# Fitting a nanobody to a thioesterase sheet

The chemical problem at this site was a mixed surface: greasy leucine, methionine and tyrosine side chains lay among charged ones, so a binder had to cover the former without burying the latter unpaired. The target was a thioesterase from an unclassified Helicobacter, and the binder was a nanobody, numbered sequentially rather than by an antibody scheme. All structures and binding effects here were computed, not measured.

Target: MDEITNTALSERNIALDINTKLAGELTHMSTGVAHLNFTPTEDMRLDNRLVSSGFIFNSASFCALSAVNKRNSLVIGADIKFLAPIELGYTIKFKANALQDDTKKIEVQVEGFLLDIKVFYGMFYIAVFDKGIFKLKKGES

Starting nanobody: DVQLQASGGGSVQAGGSLRLSCVASQNISDFTVLGWYRQVPGSQRERVALIPEYFIRYAGSVEGRFTISRDNAKNSIYLQMNNLKPEDSAVYYCRAFNGRSYWGQGTQVTVSS

Computed backbone of the complex, before any changes:
């Protein structure tokens, strides 16, 4: 029987500089889990009232990183489906679930829902580095 | 609670084939991720093949040689393992995920050179 450990939103260790007006608002975090509400704004339009898919991906990516919640982590790939067009005036609820917890490569399922309809599905691939993301161990050459 | 029963492991010569099976006690359509992992002693469990809802994903070292599949009517997932190599020797675990992870008990695969 698994026990879920909740993480206070103030204890987030990643994406500290993200623009939440663009990426959405976290509503829950626990070990390997994050939930996020994303409400697109007028400046995120593709055409007419349709939302550009890049903003949807950005919110999903933020949710995935928050589920991992490890310093020095980065999305290095994803497989995604935009299952329905998204219009302004609705909030997308993202749910992220990490499939590993003590590895340097973590796969995270992200689902997005609009009025109980799944509108987004993704598998995000996140690398966790031992040191700063742009630090490389120098060779002793 | 969900029970997963893994089977089909065994000993085989390099270049041989095995088919692993995993039977779930519930409808496997209730899970958003199904897959196979493997572990050698002293190492972490590693992903071999996954069926996320809309995708199939393989470890690079097994791509082209292994095939994951599912049969919803039999509540089963399978791993067809062809052209087996000694480095494929491990305990293989099936996994089902629906917000919680459920693991099979493992089945040993041993590949002789």
């Amino acid at each position: 029987m698994d026990e879920i450990t909740n993480t206070a939103l103030s204890e987030r260790n990643i994406a500290l500089d993200i623009n939440t007006k663009l990426a959405g608002e976290l509503t829950h975090m626990s070990t390997g889990v994050a939930h996020l509400n994303f409400t697109p704004t007028e400046d995120m339009r593709l055409d007419n009232r349709l939302v550009s898919s890049g903003f949807i991906f950005n919110s999903a990516s933020f949710c995935a990183l928050s589920a991992v919640n490890k310093r020095n982590s980065l999305v290095i790939g994803a497989d995604i489906k935009f299952l329905a067009p998204i219009e302004l005036g609705y909030t997308i609820k993202f749910k992220a679930n990490a499939l590993q917890d003590d590895t340097k490569k973590i796969e995270v399922q992200v689902e997005g829902f609009l009025l109980d309809i799944k509108v987004f599905y993704g598998m995000f691939y996140i690398a966790v580095f031992d040191k700063g993301i742009f630090k490389l161990k120098k060779g002793e050459s | 609670d969900v029970q997963l029963q893994a089977s089909g492991g065994g000993s085989v010569q390099a270049g041989g084939s095995l088919r692993l099976s995993c039977v779930a006690s519930q409808n496997i359509s209730d899970f958003t991720v199904l897959g196979w992992y493997r572990q050698v002693p002293g190492s972490q469990r590693e992903r071999v093949a996954l069926i996320p809802e809309y995708f199939i994903r393989y470890a690079g070292s097994v791509e082209g040689r292994f095939t994951i599949s599912r049969d919803n009517a039999k509540n089963s997932i399978y791993l067809q393992m062809n052209n087996l190599k000694p480095e494929d020797s491990a305990v293989y675990y099936c996994r089902a995920f629906n917000g919680r992870s459920y693991w099979g008990q493992g089945t040993q695969v041993t590949v002789s050179s």

Each trial mutated the best nanobody so far, called the template, and was judged against it.

## Arg100 to Lys

Put simply, Arg100 to Lys left predicted binding about the same. This CDR3 arginine had rested against target Met1. Lysine kept the charge but found no lasting partner, suggesting that contact mattered little. The template stayed.

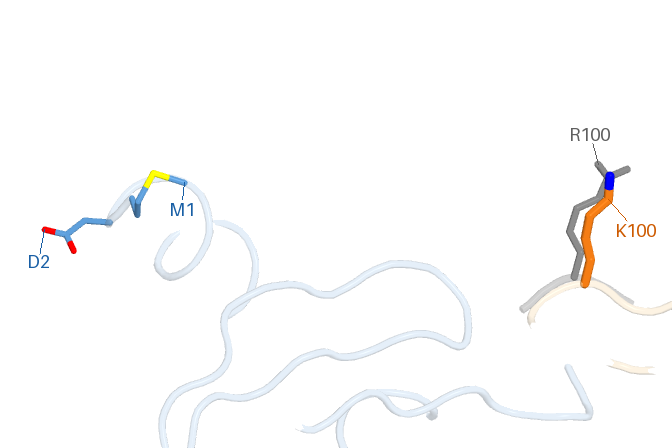
Arg100 to Lys near target Met1 and Asp2, with the old side chain gray, the new orange and target residues blue. Dashes in these pictures mark polar contacts in a single prediction; the text goes by what most predictions agree on, which may be fewer bonds.

## Arg95 to Lys and Phe97 to Leu

With Arg95 to Lys and Phe97 to Leu, the binder was predicted to bind far less avidly. Both original CDR3 residues had leaned on target Leu99, with Arg95 also hydrogen-bonding to its backbone and Phe97 touching target Asn97. No reliable complex emerged, so neither substitution could be blamed individually.

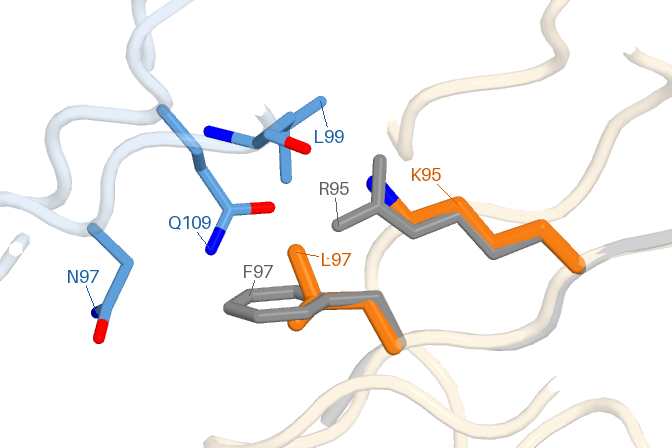
Arg95 to Lys and Phe97 to Leu on the template's pose, near target Asn97, Leu99 and Gln109.

## Pro52 to Thr

For Pro52 to Thr, modelled binding improved greatly, making this the template. In CDR2, proline had touched target Tyr121 and Met123. Threonine kept only Tyr121, while binder Phe55 picked up Met123. Binder Glu53 lost both a salt bridge to target Lys118 and an unfavorable approach to target Glu111. Removing proline's backbone constraint may have let the loop settle better.

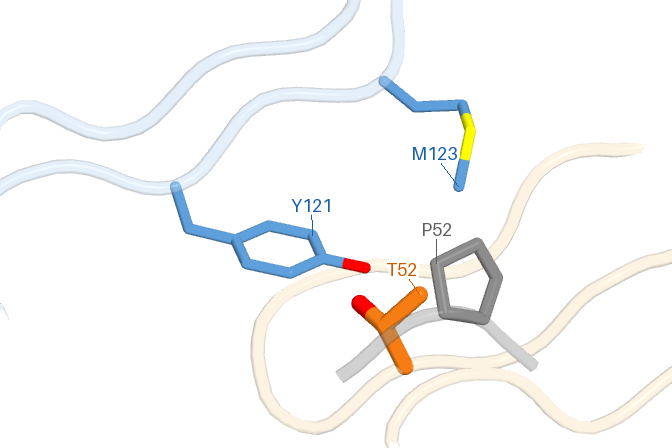
Pro52 to Thr beside target Tyr121 and Met123.

## Tyr54 to Ala and Phe97 to Trp

Predicted binding under Tyr54 to Ala and Phe97 to Trp was severely impaired, with no dependable placement. CDR2's Tyr54 had covered target Lys81, Leu83, Lys118 and Tyr121, a span beyond alanine's reach. Tryptophan might also have crowded target Asn97 and Leu99, where Phe97 had sat.

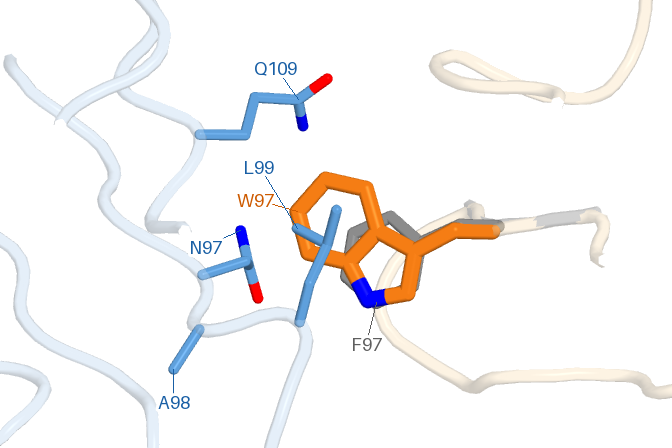
Phe97 to Trp on the template's pose, near target Asn97, Leu99 and Gln109.

## Arg95 to Lys and Phe97 to Leu, alongside Thr52

Carrying Arg95 to Lys and Phe97 to Leu, the modelled complex appeared less stable than the Thr52 template. Lysine preserved arginine's contacts with target Leu99, but leucine traded Leu99 for target Gln109. Binder Phe55 also left target Met123. New framework hydrogen bonds apparently did not compensate for the altered packing.

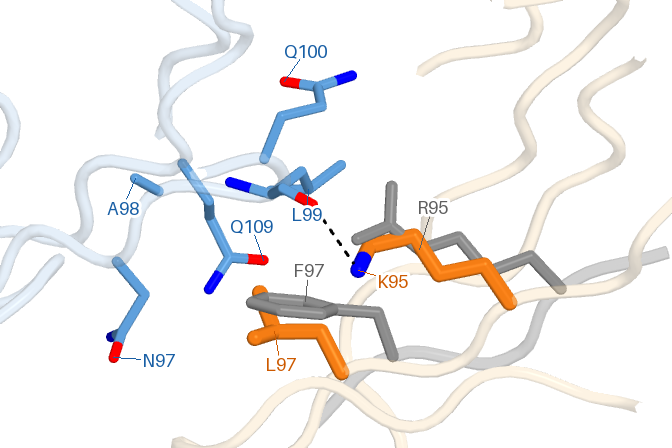
Arg95 to Lys and Phe97 to Leu near target Asn97, Leu99 and Gln109.

## Arg57 to Phe

Arg57 to Phe made the predicted grip far looser and the binder's position uncertain. This CDR2 arginine had formed a salt bridge with target Asp79 and lain against target Tyr125. A phenyl ring could not pair with the carboxylate, a likely reason for the loss.

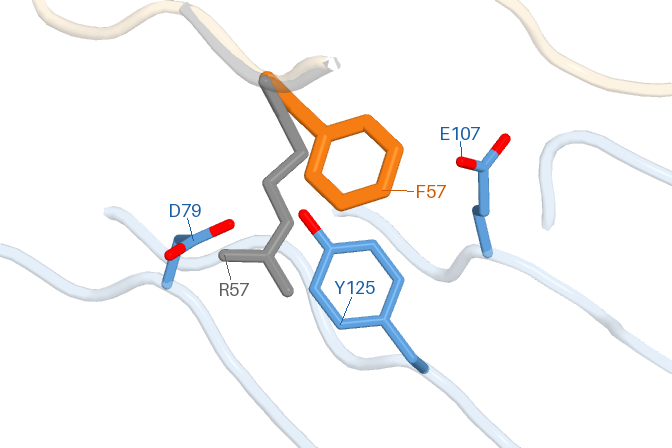
Arg57 to Phe on the template's pose, near target Asp79 and Tyr125.

## Arg95 to Val and Arg100 to Lys

With Arg95 to Val and Arg100 to Lys, the binder was expected to bind far more avidly, and both were carried forward. Neither new residue held a steady contact, and Arg95's hydrogen bond to target Leu99 disappeared. Instead, framework Tyr37 gained packing against target Gln100 and Glu107, and framework Gln44 bonded to the backbone of target Lys104. Since Lys100 had been neutral earlier, the small valine plausibly let the framework approach, though it was never tested alone.

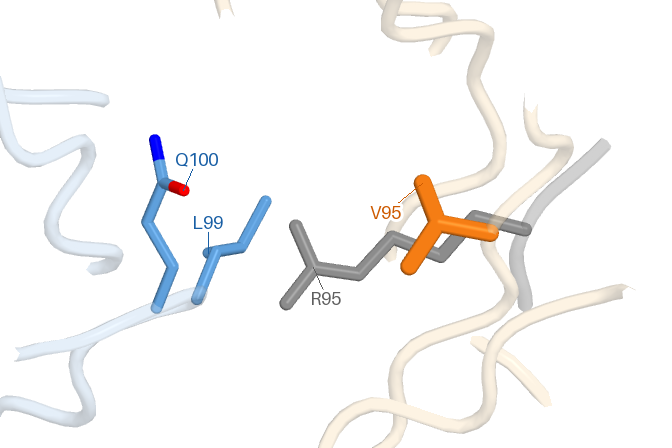
Arg95 to Val near target Leu99 and Gln100.

## Phe55 to Asp

For Phe55 to Asp, computed binding deteriorated sharply, leaving no trustworthy arrangement. The CDR2 ring had lain across target Asp79, Tyr121 and Met123. Aspartate offered little nonpolar surface and would probably have been repelled by Asp79.

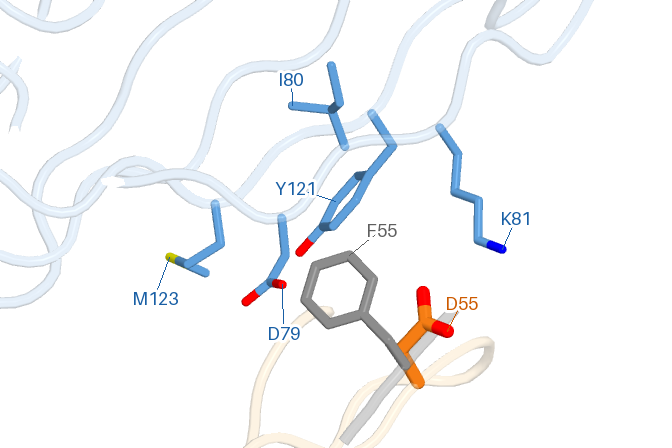
Phe55 to Asp on the template's pose, near target Asp79, Tyr121 and Met123.

## Ser101 to Met

Modelled binding under Ser101 to Met was badly impaired. The CDR3 serine had hydrogen-bonded to the backbone of target Leu99. Methionine lacked the hydroxyl and needed more room, either of which might explain why no convincing complex formed.

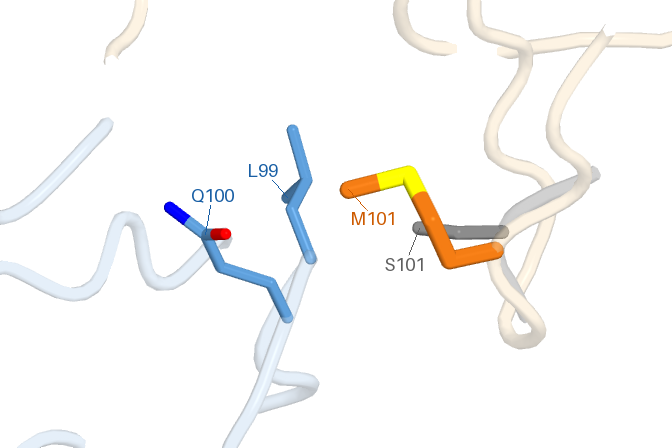
Ser101 to Met on the template's pose, near target Leu99 and Gln100.

## Tyr54 to Asn and Phe97 to His

Carrying Tyr54 to Asn and Phe97 to His, the predicted complex appeared far less stable. Tyr54 had covered target Lys81, Leu83 and Tyr121, and Phe97 had covered target Asn97, Leu99 and Gln109. Neither smaller, polar replacement kept a steady contact, suggesting that at least one patch needed a broad hydrophobic partner.

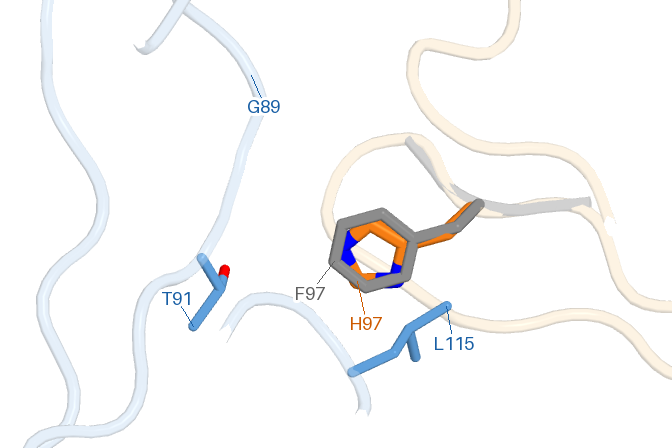
Phe97 to His, with the old binder laid onto the new pose, near target Gly89, Thr91 and Leu115.

## Arg57 to Leu and Lys100 to Trp

Put simply, Arg57 to Leu and Lys100 to Trp greatly weakened predicted binding, and no clear fit emerged. Lys100 had no regular partner to lose, whereas leucine could not replace the salt bridge to target Asp79. That echoed the Phe57 result, though tryptophan may have contributed.

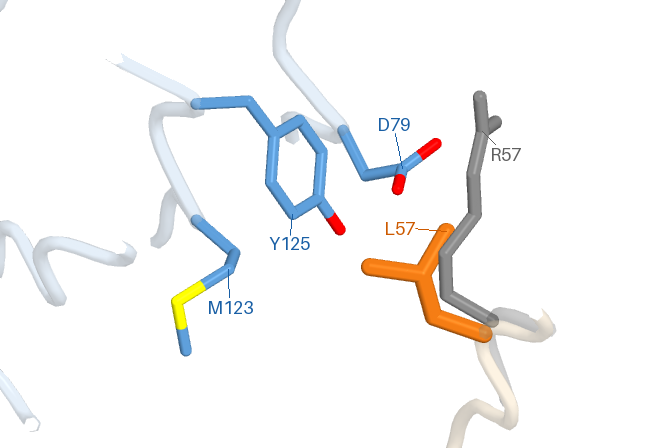
Arg57 to Leu on the template's pose, near target Asp79, Met123 and Tyr125.

## Leu50 to Ile and Gly99 to Val

With Leu50 to Ile and Gly99 to Val, the binder was predicted to bind less avidly. CDR2's Leu50 had bridged target Leu99 and Met123, but isoleucine reached only Met123. In CDR3, valine packed against target Asn97, which glycine had merely grazed, while binder Tyr37 left target Gln100. The lost packing may have outweighed the gain.

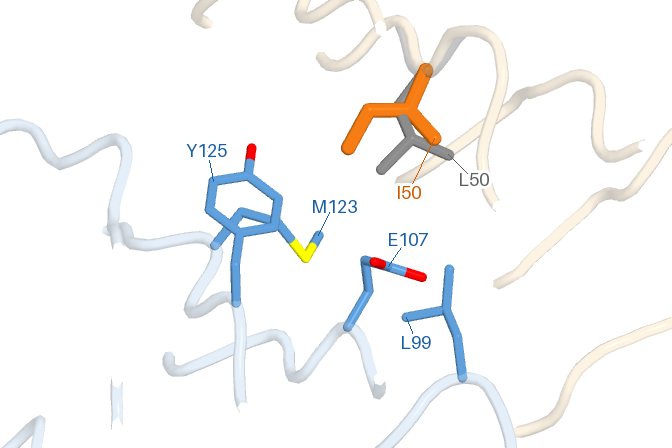
Leu50 to Ile near target Leu99 and Met123.

## Leu50 to Val and Phe55 to Ala

For Leu50 to Val and Phe55 to Ala, modelled binding fell steeply, with no reliable placement. Both mutations shrank side chains that had met at target Met123, presumably also uncovering target Leu99 and Tyr121.

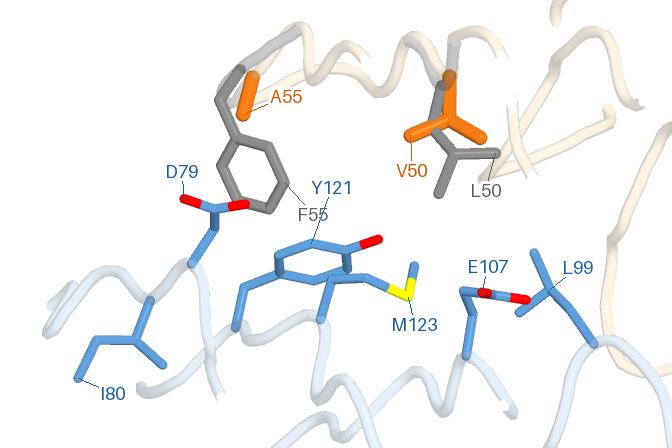
Leu50 to Val and Phe55 to Ala on the template's pose, near target Leu99, Tyr121 and Met123.

## Phe55 to Asn and Lys100 to Phe

Predicted binding under Phe55 to Asn and Lys100 to Phe was severely impaired, and the docking was uncertain. Even an uncharged polar residue seemed a poor substitute for the ring over target Tyr121 and Met123. Lys100 had made no steady contact, but an effect of its replacement could not be excluded.

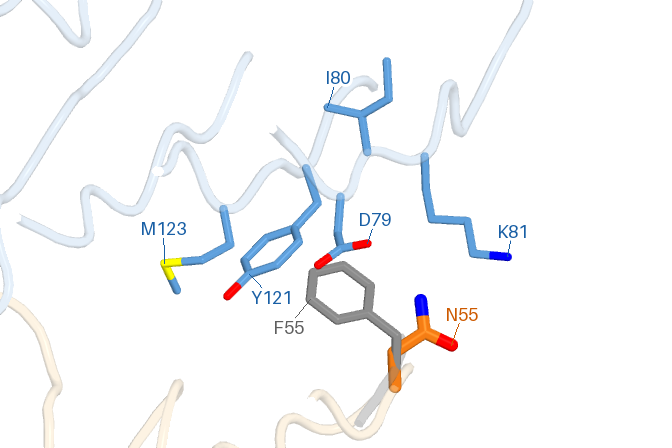
Phe55 to Asn on the template's pose, near target Asp79, Tyr121 and Met123.

## Phe55 to Trp and Gly99 to Arg

Carrying Phe55 to Trp and Gly99 to Arg, the computed complex appeared far less stable and lacked a dependable geometry. Tryptophan might have overfilled the space by target Tyr121 and Met123, or arginine might have crowded target Asn97, which glycine had only brushed.

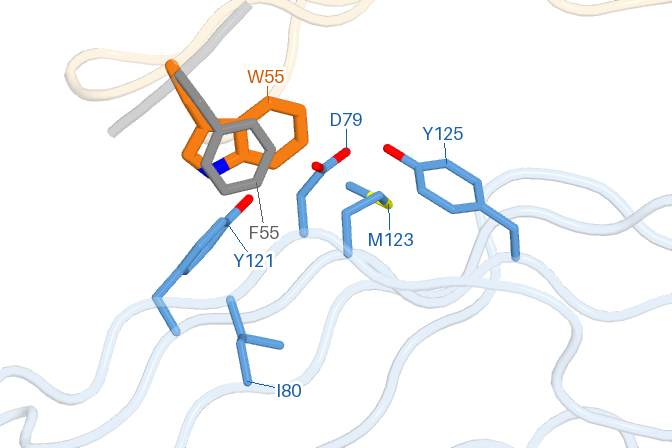
Phe55 to Trp on the template's pose, near target Asp79, Tyr121 and Met123.

## Glu53 to Lys

Glu53 to Lys left predicted binding about as before, and the template stayed. Neither side chain steadily engaged the target from this CDR2 position, which probably explained why reversing the charge mattered so little.

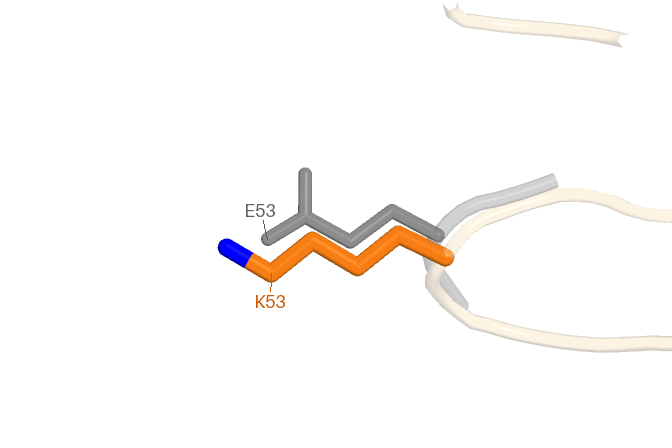
Glu53 to Lys, with no target residue close enough to draw.

## The resulting nanobody

The best design combined Pro52 to Thr, Arg95 to Val and Arg100 to Lys. It was predicted to bind far better than the start, with a confidently modelled interface.

Final nanobody: DVQLQASGGGSVQAGGSLRLSCVASQNISDFTVLGWYRQVPGSQRERVALITEYFIRYAGSVEGRFTISRDNAKNSIYLQMNNLKPEDSAVYYCVAFNGKSYWGQGTQVTVSS

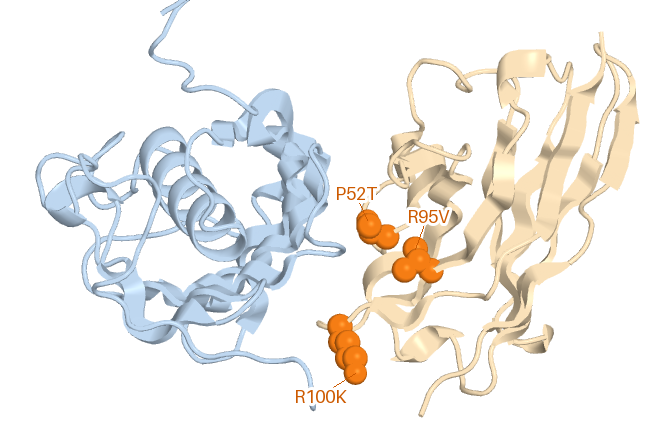
The final complex, with the target pale blue, the binder pale orange and the mutated side chains as orange spheres.

## What this target wanted

The predictions favored hydrophobic cover with well-placed polar anchors. Binder Leu50, Tyr54, Phe55 and Phe97 together covered target Leu83, Leu99, Tyr121 and Met123. Binder Arg57 and Arg47 paired with target Asp79 and Glu107, respectively, and Ser101 bonded to the backbone of target Leu99. Threonine was preferred to proline at binder position 52, and a small residue at 95 accompanied added framework contacts.

The models argued against losing the charge at binder position 57, putting aspartate at 55 or replacing Ser101 with methionine. Paired mutations also cautioned against shrinking or enlarging the aromatics, or adding bulk at 99. Binder positions 53 and 100 tolerated lysine, but aromatics at 100 appeared only in much weaker pairs.